Interviewer: The target is a peptidase M14 domain-containing protein from Verrucomicrobiota, possibly just one domain of it: MIQPSELAQQISHSAEVIGYSISELSGDATLPILALRKEANPSSASPFRLYLSAGIHGDEPAGPLALLQLLSDASLPSDIDIVICPLINPSGFIAKTRENNKGHDLNRDFRHPKNPETTAVQQFLSNQAPFDLSICLHEDWESHGFYLYSLAPDADQSVPRKILEAVSIVGPIDLSTEIDGSPAESGLIQRQVDQEIKEREDWPEAFYLYSKSPHAHFTTESPSSTPIEQRIKMQTVAVLQAIDLVRSKREQAPT

The starting nanobody, numbered sequentially along its chain, is: EVQLQASGGGFVQPGGSLRLSCAASGATFRNHVEGWFRQAPGKEREFVSAILVLSVPLHYYADSVKGRFTISRDNSKNTVYLQMNSLRAEDTATYYCAWSRTLYNLDEYDYWGQGTQVTVSS

Here is the predicted structure of the unmutated complex.
Amino acid sequence: MIQPSELAQQISHSAEVIGYSISELSGDATLPILALRKEANPSSASPFRLYLSAGIHGDEPAGPLALLQLLSDASLPSDIDIVICPLINPSGFIAKTRENNKGHDLNRDFRHPKNPETTAVQQFLSNQAPFDLSICLHEDWESHGFYLYSLAPDADQSVPRKILEAVSIVGPIDLSTEIDGSPAESGLIQRQVDQEIKEREDWPEAFYLYSKSPHAHFTTESPSSTPIEQRIKMQTVAVLQAIDLVRSKREQAPT
Amino acid sequence: EVQLQASGGGFVQPGGSLRLSCAASGATFRNHVEGWFRQAPGKEREFVSAILVLSVPLHYYADSVKGRFTISRDNSKNTVYLQMNSLRAEDTATYYCAWSRTLYNLDEYDYWGQGTQVTVSS
Repeated sequence: MIQPSELAQQISHSAEVIGYSISELSGDATLPILALRKEANPSSASPFRLYLSAGIHGDEPAGPLALLQLLSDASLPSDIDIVICPLINPSGFIAKTRENNKGHDLNRDFRHPKNPETTAVQQFLSNQAPFDLSICLHEDWESHGFYLYSLAPDADQSVPRKILEAVSIVGPIDLSTEIDGSPAESGLIQRQVDQEIKEREDWPEAFYLYSKSPHAHFTTESPSSTPIEQRIKMQTVAVLQAIDLVRSKREQAPT
Repeated sequence: EVQLQASGGGFVQPGGSLRLSCAASGATFRNHVEGWFRQAPGKEREFVSAILVLSVPLHYYADSVKGRFTISRDNSKNTVYLQMNSLRAEDTATYYCAWSRTLYNLDEYDYWGQGTQVTVSS
């Protein structure tokens, strides 16, 4: 598997070649947290705004690798604004651990960040305009199929269902009726999180993103038990479909 | 049972264009993948392009053809096209279309057409 310093270098190189600007966020000095930004070309007064993140858990490599693949292939649209945090937990990635090097689960630390990684990422995100779509790329060691969390302000589930249909071409879907303690239907976990956001102190990144930008949010969950190349393909298909479907829905909605 | 009929091959000068067609017949699934492959004499068959046939389709290309080839589909005719522009001598090959309900093994398609010859020569 790719080494962490080589991954950061490949991400930076692939992003720069296709016009991304790169920032190094404050964090552990040994491996920086990268933030990538690209403005819509041609420019637009009100472009569609996308956020992608991966690697908040260090034992979930398919997300960072999928983002590298999307950059290397130049397959993300050029006419939208894009922000990417491709590896939020570099020390965990080095150690192949869920937690960071201090034993903390960073995906519980986005309400009142207490870790350098989450502090830096949240400060960076606080300076960004609201996103029309955010996607957090994750994996699940206990699942044998792909599944998707959907956080959206309306009840329309046609978009997440179509994302799962697309993924089902390239990999298995978790068809269990309960996944990770939540009711599920054909790989979809729809969440109504407004009350949870108010009551929970241990926010995942998704809660912060939804509270900041109450628009479409997906958390992808690829099955860690499948081969890495298939996991990467499932993640890239999910991302590309989500972008196209949400853009189409936004263009049809009155503002 | 899916049957595939590839057509549109021929002779073309370097820099020229051709459009290949692949008509599918038989059972049709709502969501599937169709692809184009090519094989030159003495070489292994190689991936050229694929389309994931969805309500909003996804398009994939080998690095060697990006920017020159375009895959598309006419759903009413159940036909996939490969528009090949800026052709080069190294594009000379037999081109095969392929169809699969799923692509869990990224190298395996369920059904293959017989192929159509493309020759790029002055």

Designer: All structures and binding effects here are computed predictions, not measurements.

Interviewer: The first mutant of the nanobody is N31→F/S55→D. In CDR1, N31 rests on the target's I169, while S55 in CDR2 grazes its K162 and L245. What happens?

Designer: Computed binding goes down, so the starting design remains the reference. F31 lies against the target's E165 instead, and D55 sits near that same glutamate, where like charges may repel.

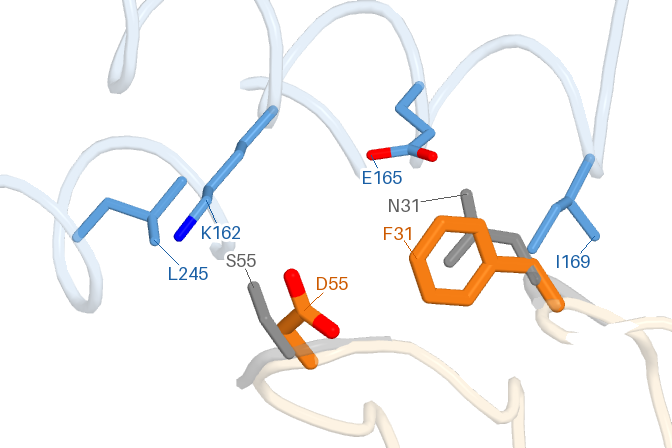
N31→F/S55→D near the target's K162, E165, I169 and L245, with old side chains gray, new ones orange and target residues blue. Only one of the repeated predictions is pictured each time, with dashes for its possible hydrogen bonds; a bond that most other predictions lack is treated as absent in the text.

Interviewer: What about L103→K/Y104→K in CDR3? L103 shares a backbone hydrogen bond with the target's I169. Y104 bonds to the target's S168 backbone and covers I169 through P172.

Designer: Predicted binding is greatly reduced, and no reliable pose emerges. Two charged side chains probably suit this largely nonpolar patch poorly.

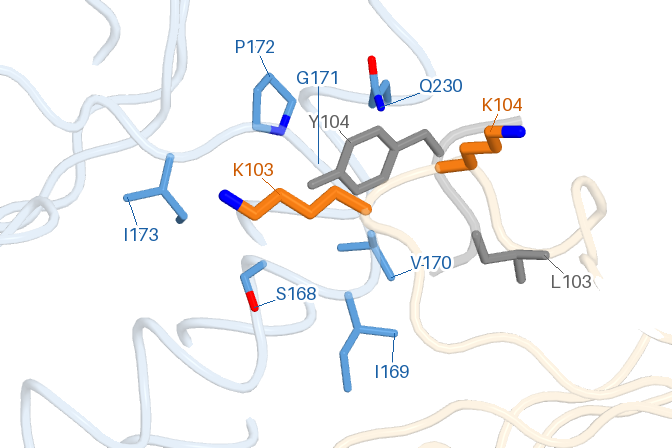
L103→K/Y104→K beside the target's S168 through P172.

Interviewer: Take L54→T/V56→L/L103→P. L54 touches the target's A166, I169 and Q241. V56 meets its D244 and bonds to Q241 through the backbone, as L103 does to I169.

Designer: Computed binding goes down sharply, leaving the pose uncertain. Threonine offers less nonpolar surface than leucine, and proline cannot donate a backbone hydrogen bond. Either could contribute.

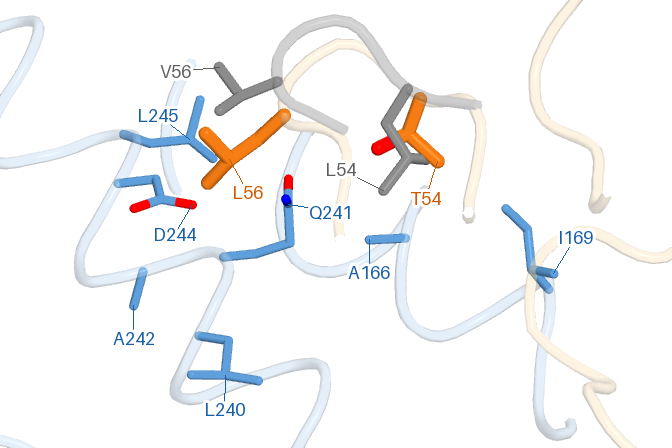
V56→L and L54→T laid onto the reference pose, near the target's A166, I169, Q241 and D244.

Interviewer: And V56→Y/L103→F/N105→D? V56 and L103 make those backbone bonds, while N105 has no lasting target contact.

Designer: Predicted binding is improved, and this becomes the reference. Both bonds survive. Y56 adds the target's L240 to its contacts, F103 reaches V170 and K233, and D105 stays free. The rings plausibly bury more nonpolar surface, though the three substitutions aren't separated here.

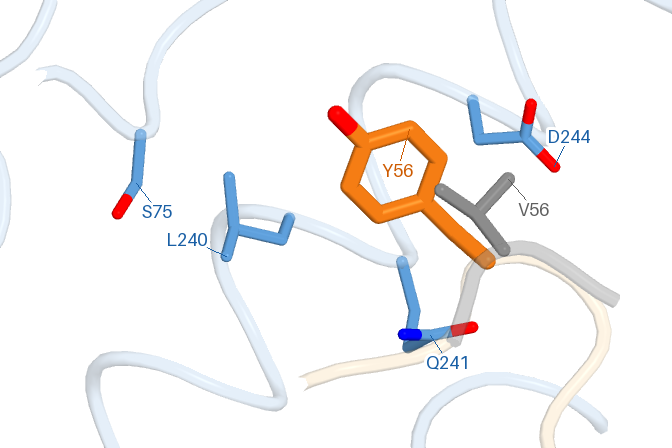
V56→Y near the target's L240, Q241 and D244, with the old binder laid onto the new pose.

Interviewer: How does S55→T/Y56→T compare? S55 brushes the target's Q241, D244 and L245, and Y56 lies across L240 and D244.

Designer: Computed binding goes down. T55 only skims the target's L245. T56 keeps the Q241 bond and gains one to D244, but loses L240. That suggests the polar bond doesn't replace the ring's packing.

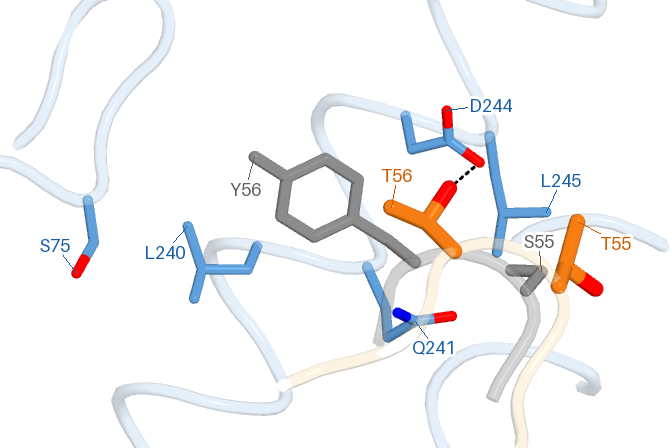
S55→T/Y56→T beside the target's L240, Q241, D244 and L245.

Interviewer: Consider N31→S/Y56→M/L58→P. N31 lightly touches the target's E165, A166 and I169. Y56 contacts its L240, Q241 and D244, and L58 sits on V237 and L240.

Designer: Predicted binding is much reduced, with no dependable pose. Proline may distort CDR2 just as both residues covering the target's L240 are replaced.

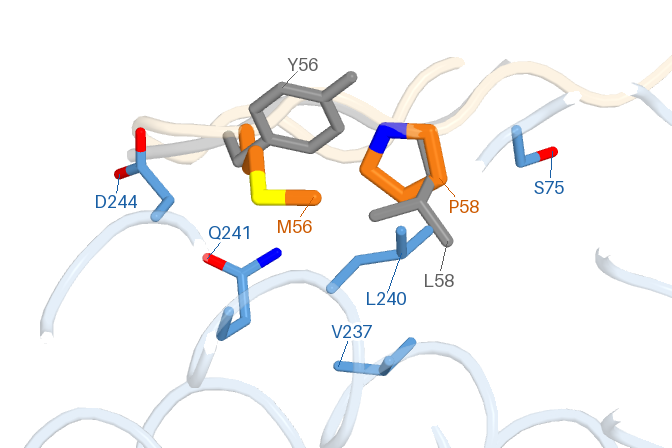
Y56→M and L58→P laid onto the reference pose, near the target's V237, L240 and D244.

Interviewer: What of S55→G/F103→N/Y104→S? S55 is peripheral. F103 packs against the target's V170 and K233, while Y104 covers I169 through G171 and bonds to the S168 and G171 backbones.

Designer: Computed binding goes down a long way. G55 remains marginal, and N103 keeps only the backbone bond to the target's I169. S104 touches V170 and Q230 but loses both hydrogen bonds. The binder's L106 now meets the target's K233, which apparently cannot make up for two missing rings.

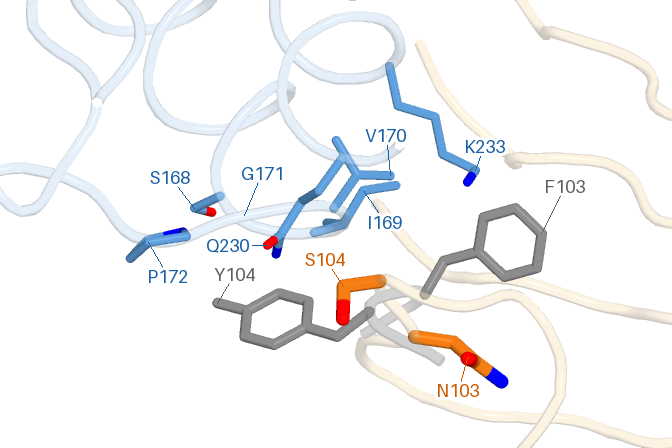
F103→N and Y104→S among the target's S168 through G171, Q230 and K233.

Interviewer: Now F29→S/L58→I. F29 in CDR1 has no steady partner on the target, and L58 rests on its V237 and L240.

Designer: Here predicted binding is improved, giving a new reference. I58 touches the same pair, and S29 makes no steady contact. Isoleucine's branching might fit better, but the contacts don't explain the gain.

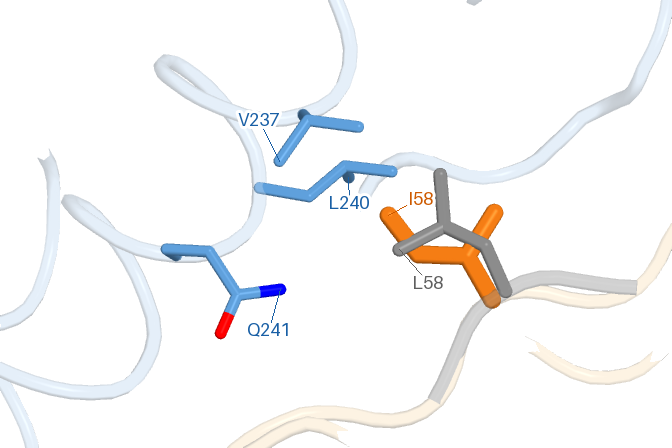
L58→I against the target's V237, L240 and Q241.

Interviewer: How about L52→I/I58→L? L52 in CDR2 leans on the target's I169, and I58 on its V237 and L240.

Designer: Computed binding goes down. Both positions keep their partners, but Y56 leaves the target's L240 for L245 and a hydrogen bond to S248. Framework K66 also forms a salt bridge with the target's D73. Side-chain shape may be shifting how the loop sits.

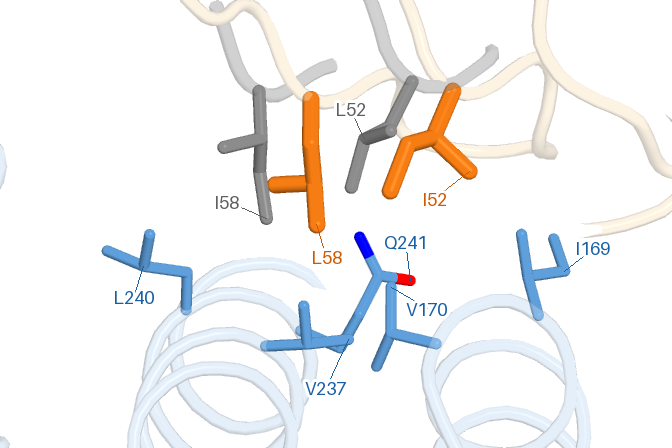
L52→I/I58→L near the target's I169, V237 and L240.

Interviewer: Suppose two starting residues return, Y56→V/F103→L. The rings currently cover the target's L240 and D244, and V170 and K233, respectively.

Designer: Predicted binding is reduced. The backbone bonds persist and L52 picks up the target's V170, but V56 loses L240 and L103 loses both packing partners. Since D105 stays, this supports the value of the aromatic pair, without saying which ring matters more.

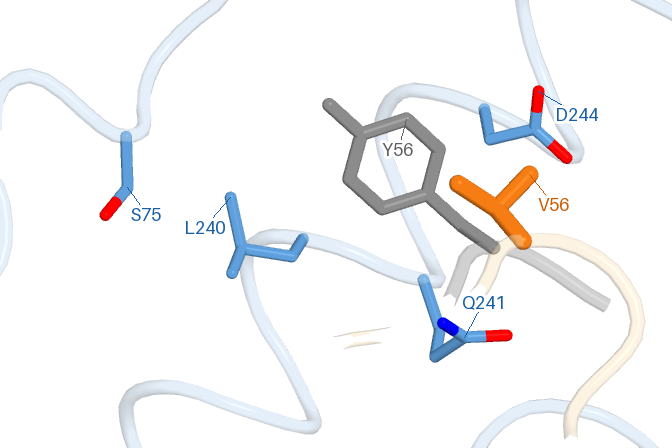
Y56→V beside the target's L240, Q241 and D244.

Interviewer: Then V33→S/L54→I/Y56→S/F103→I? V33 in CDR1 grazes the target's I169, and L54 contacts its A166, I169 and Q241. Y56 and F103 pack as before.

Designer: Computed binding goes down steeply, and the pose can't be trusted. Removing both rings while reshaping position 54 probably disturbs too much packing at once.

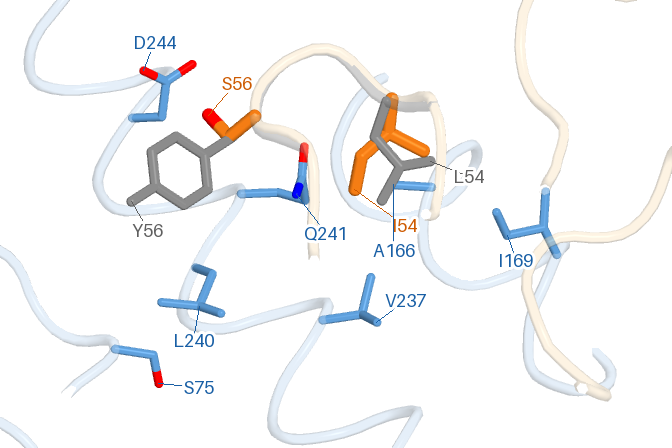
L54→I and Y56→S laid onto the reference pose, near the target's A166, I169, L240 and D244.

Interviewer: And Y56→V/P57→D/I58→L/F103→G? P57 has no steady contact. Y56 and I58 share the target's L240, and F103 covers its V170 and K233.

Designer: Predicted binding is reduced. V56 loses the target's L240, D57 stays free and L58 keeps the same partners. L52 moves from I169 to V170, L54 gains V237, and S55 adds a backbone bond to Q241. Even glycine at 103 retains the I169 bond, so the rings' contribution is likely their packing.

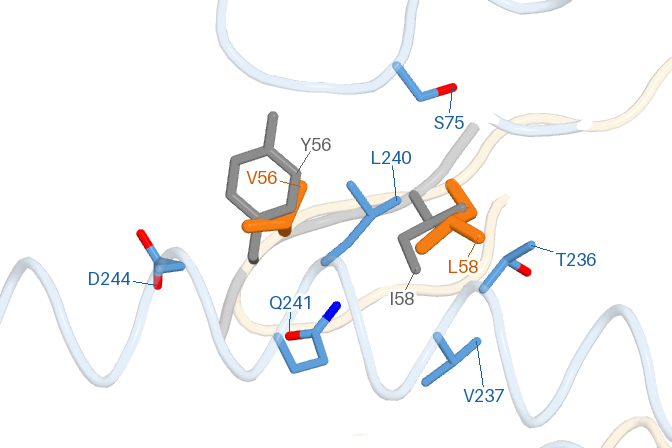
Y56→V and I58→L near the target's V237, L240, Q241 and D244.

Interviewer: What happens with R30→E/L106→E/D107→N/E108→D? None of these CDR1 and CDR3 residues steadily touches the target.

Designer: Computed binding goes up, and this mutant becomes the reference. The new residues make no steady contacts either, so the interface offers no explanation. The more negative charge or altered loop preferences might contribute.

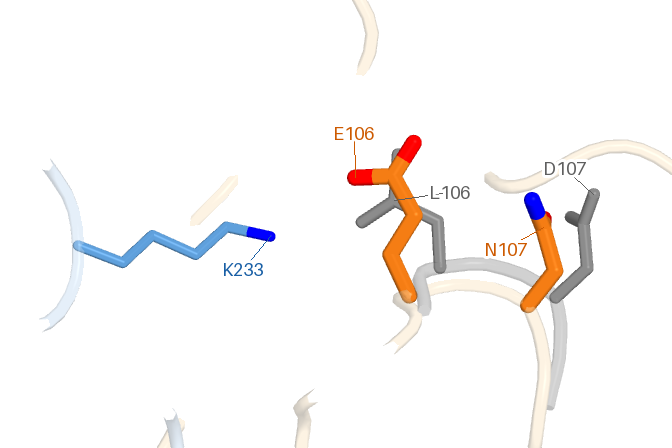
L106→E and D107→N, shown with the target's K233.

Interviewer: Take V33→A/L54→H/S55→Y/Y56→I. V33 and S55 make glancing contacts. L54 sits on the target's A166, I169 and Q241, and Y56 on L240 and D244.

Designer: Predicted binding is greatly reduced. H54 leaves the target's I169, packs against K162, E165 and A166, and hydrogen-bonds to Q241 and the K162 backbone. Y55 also meets K162, I56 trades L240 for L245, and A33 loses contact. In CDR3, Y104 loses both hydrogen bonds. The new CDR2 contacts seem to come at the expense of the central fit.

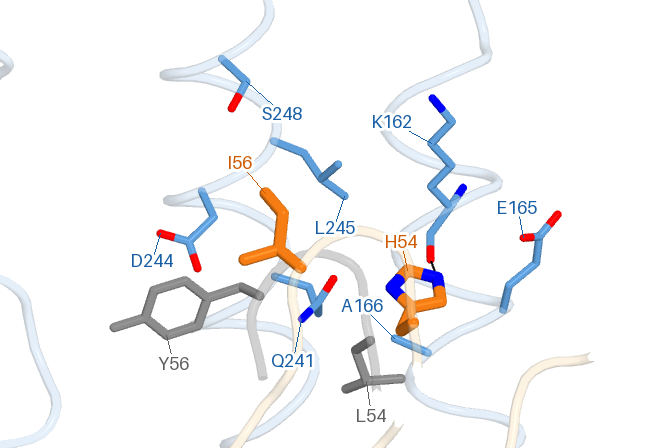
L54→H and Y56→I among the target's K162, E165, A166, Q241, D244 and L245.

Interviewer: Which design comes out best overall?

Designer: The one carrying F29→S/R30→E/V56→Y/L58→I/L103→F/N105→D/L106→E/D107→N/E108→D. Its predicted binding is greatly improved over the start, and its interface is modelled with confidence.

Its sequence is: EVQLQASGGGFVQPGGSLRLSCAASGATSENHVEGWFRQAPGKEREFVSAILVLSYPIHYYADSVKGRFTISRDNSKNTVYLQMNSLRAEDTATYYCAWSRTFYDENDYDYWGQGTQVTVSS

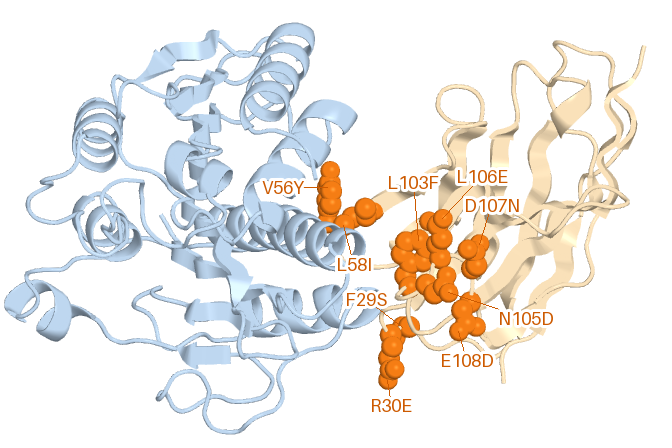
The final complex, with the target pale blue, the binder pale orange and side chains that differ from the start as orange spheres.

Interviewer: So what does this target want from a binder?

Designer: The predictions favor nonpolar coverage of two helices and an adjoining loop. The binder's L52, L54, T102 and Y104 gather around the target's I169. Isoleucine at 58 covers the target's V237 and L240, and tyrosine at 56 spans L240 and D244 while keeping the backbone bond to Q241.

In CDR3, they favor phenylalanine at 103, whose backbone bonds to the target's I169 and whose ring reaches V170 and K233. Tyrosine at 104 combines packing with bonds to the target's S168 and G171 backbones.

They disfavor mutants that shrink these aromatics, put lysines at 103 and 104, place proline at 58 or 103, replace L54, or bring an acid near the target's E165. Every mutant combines substitutions, so these preferences for individual positions remain inferences.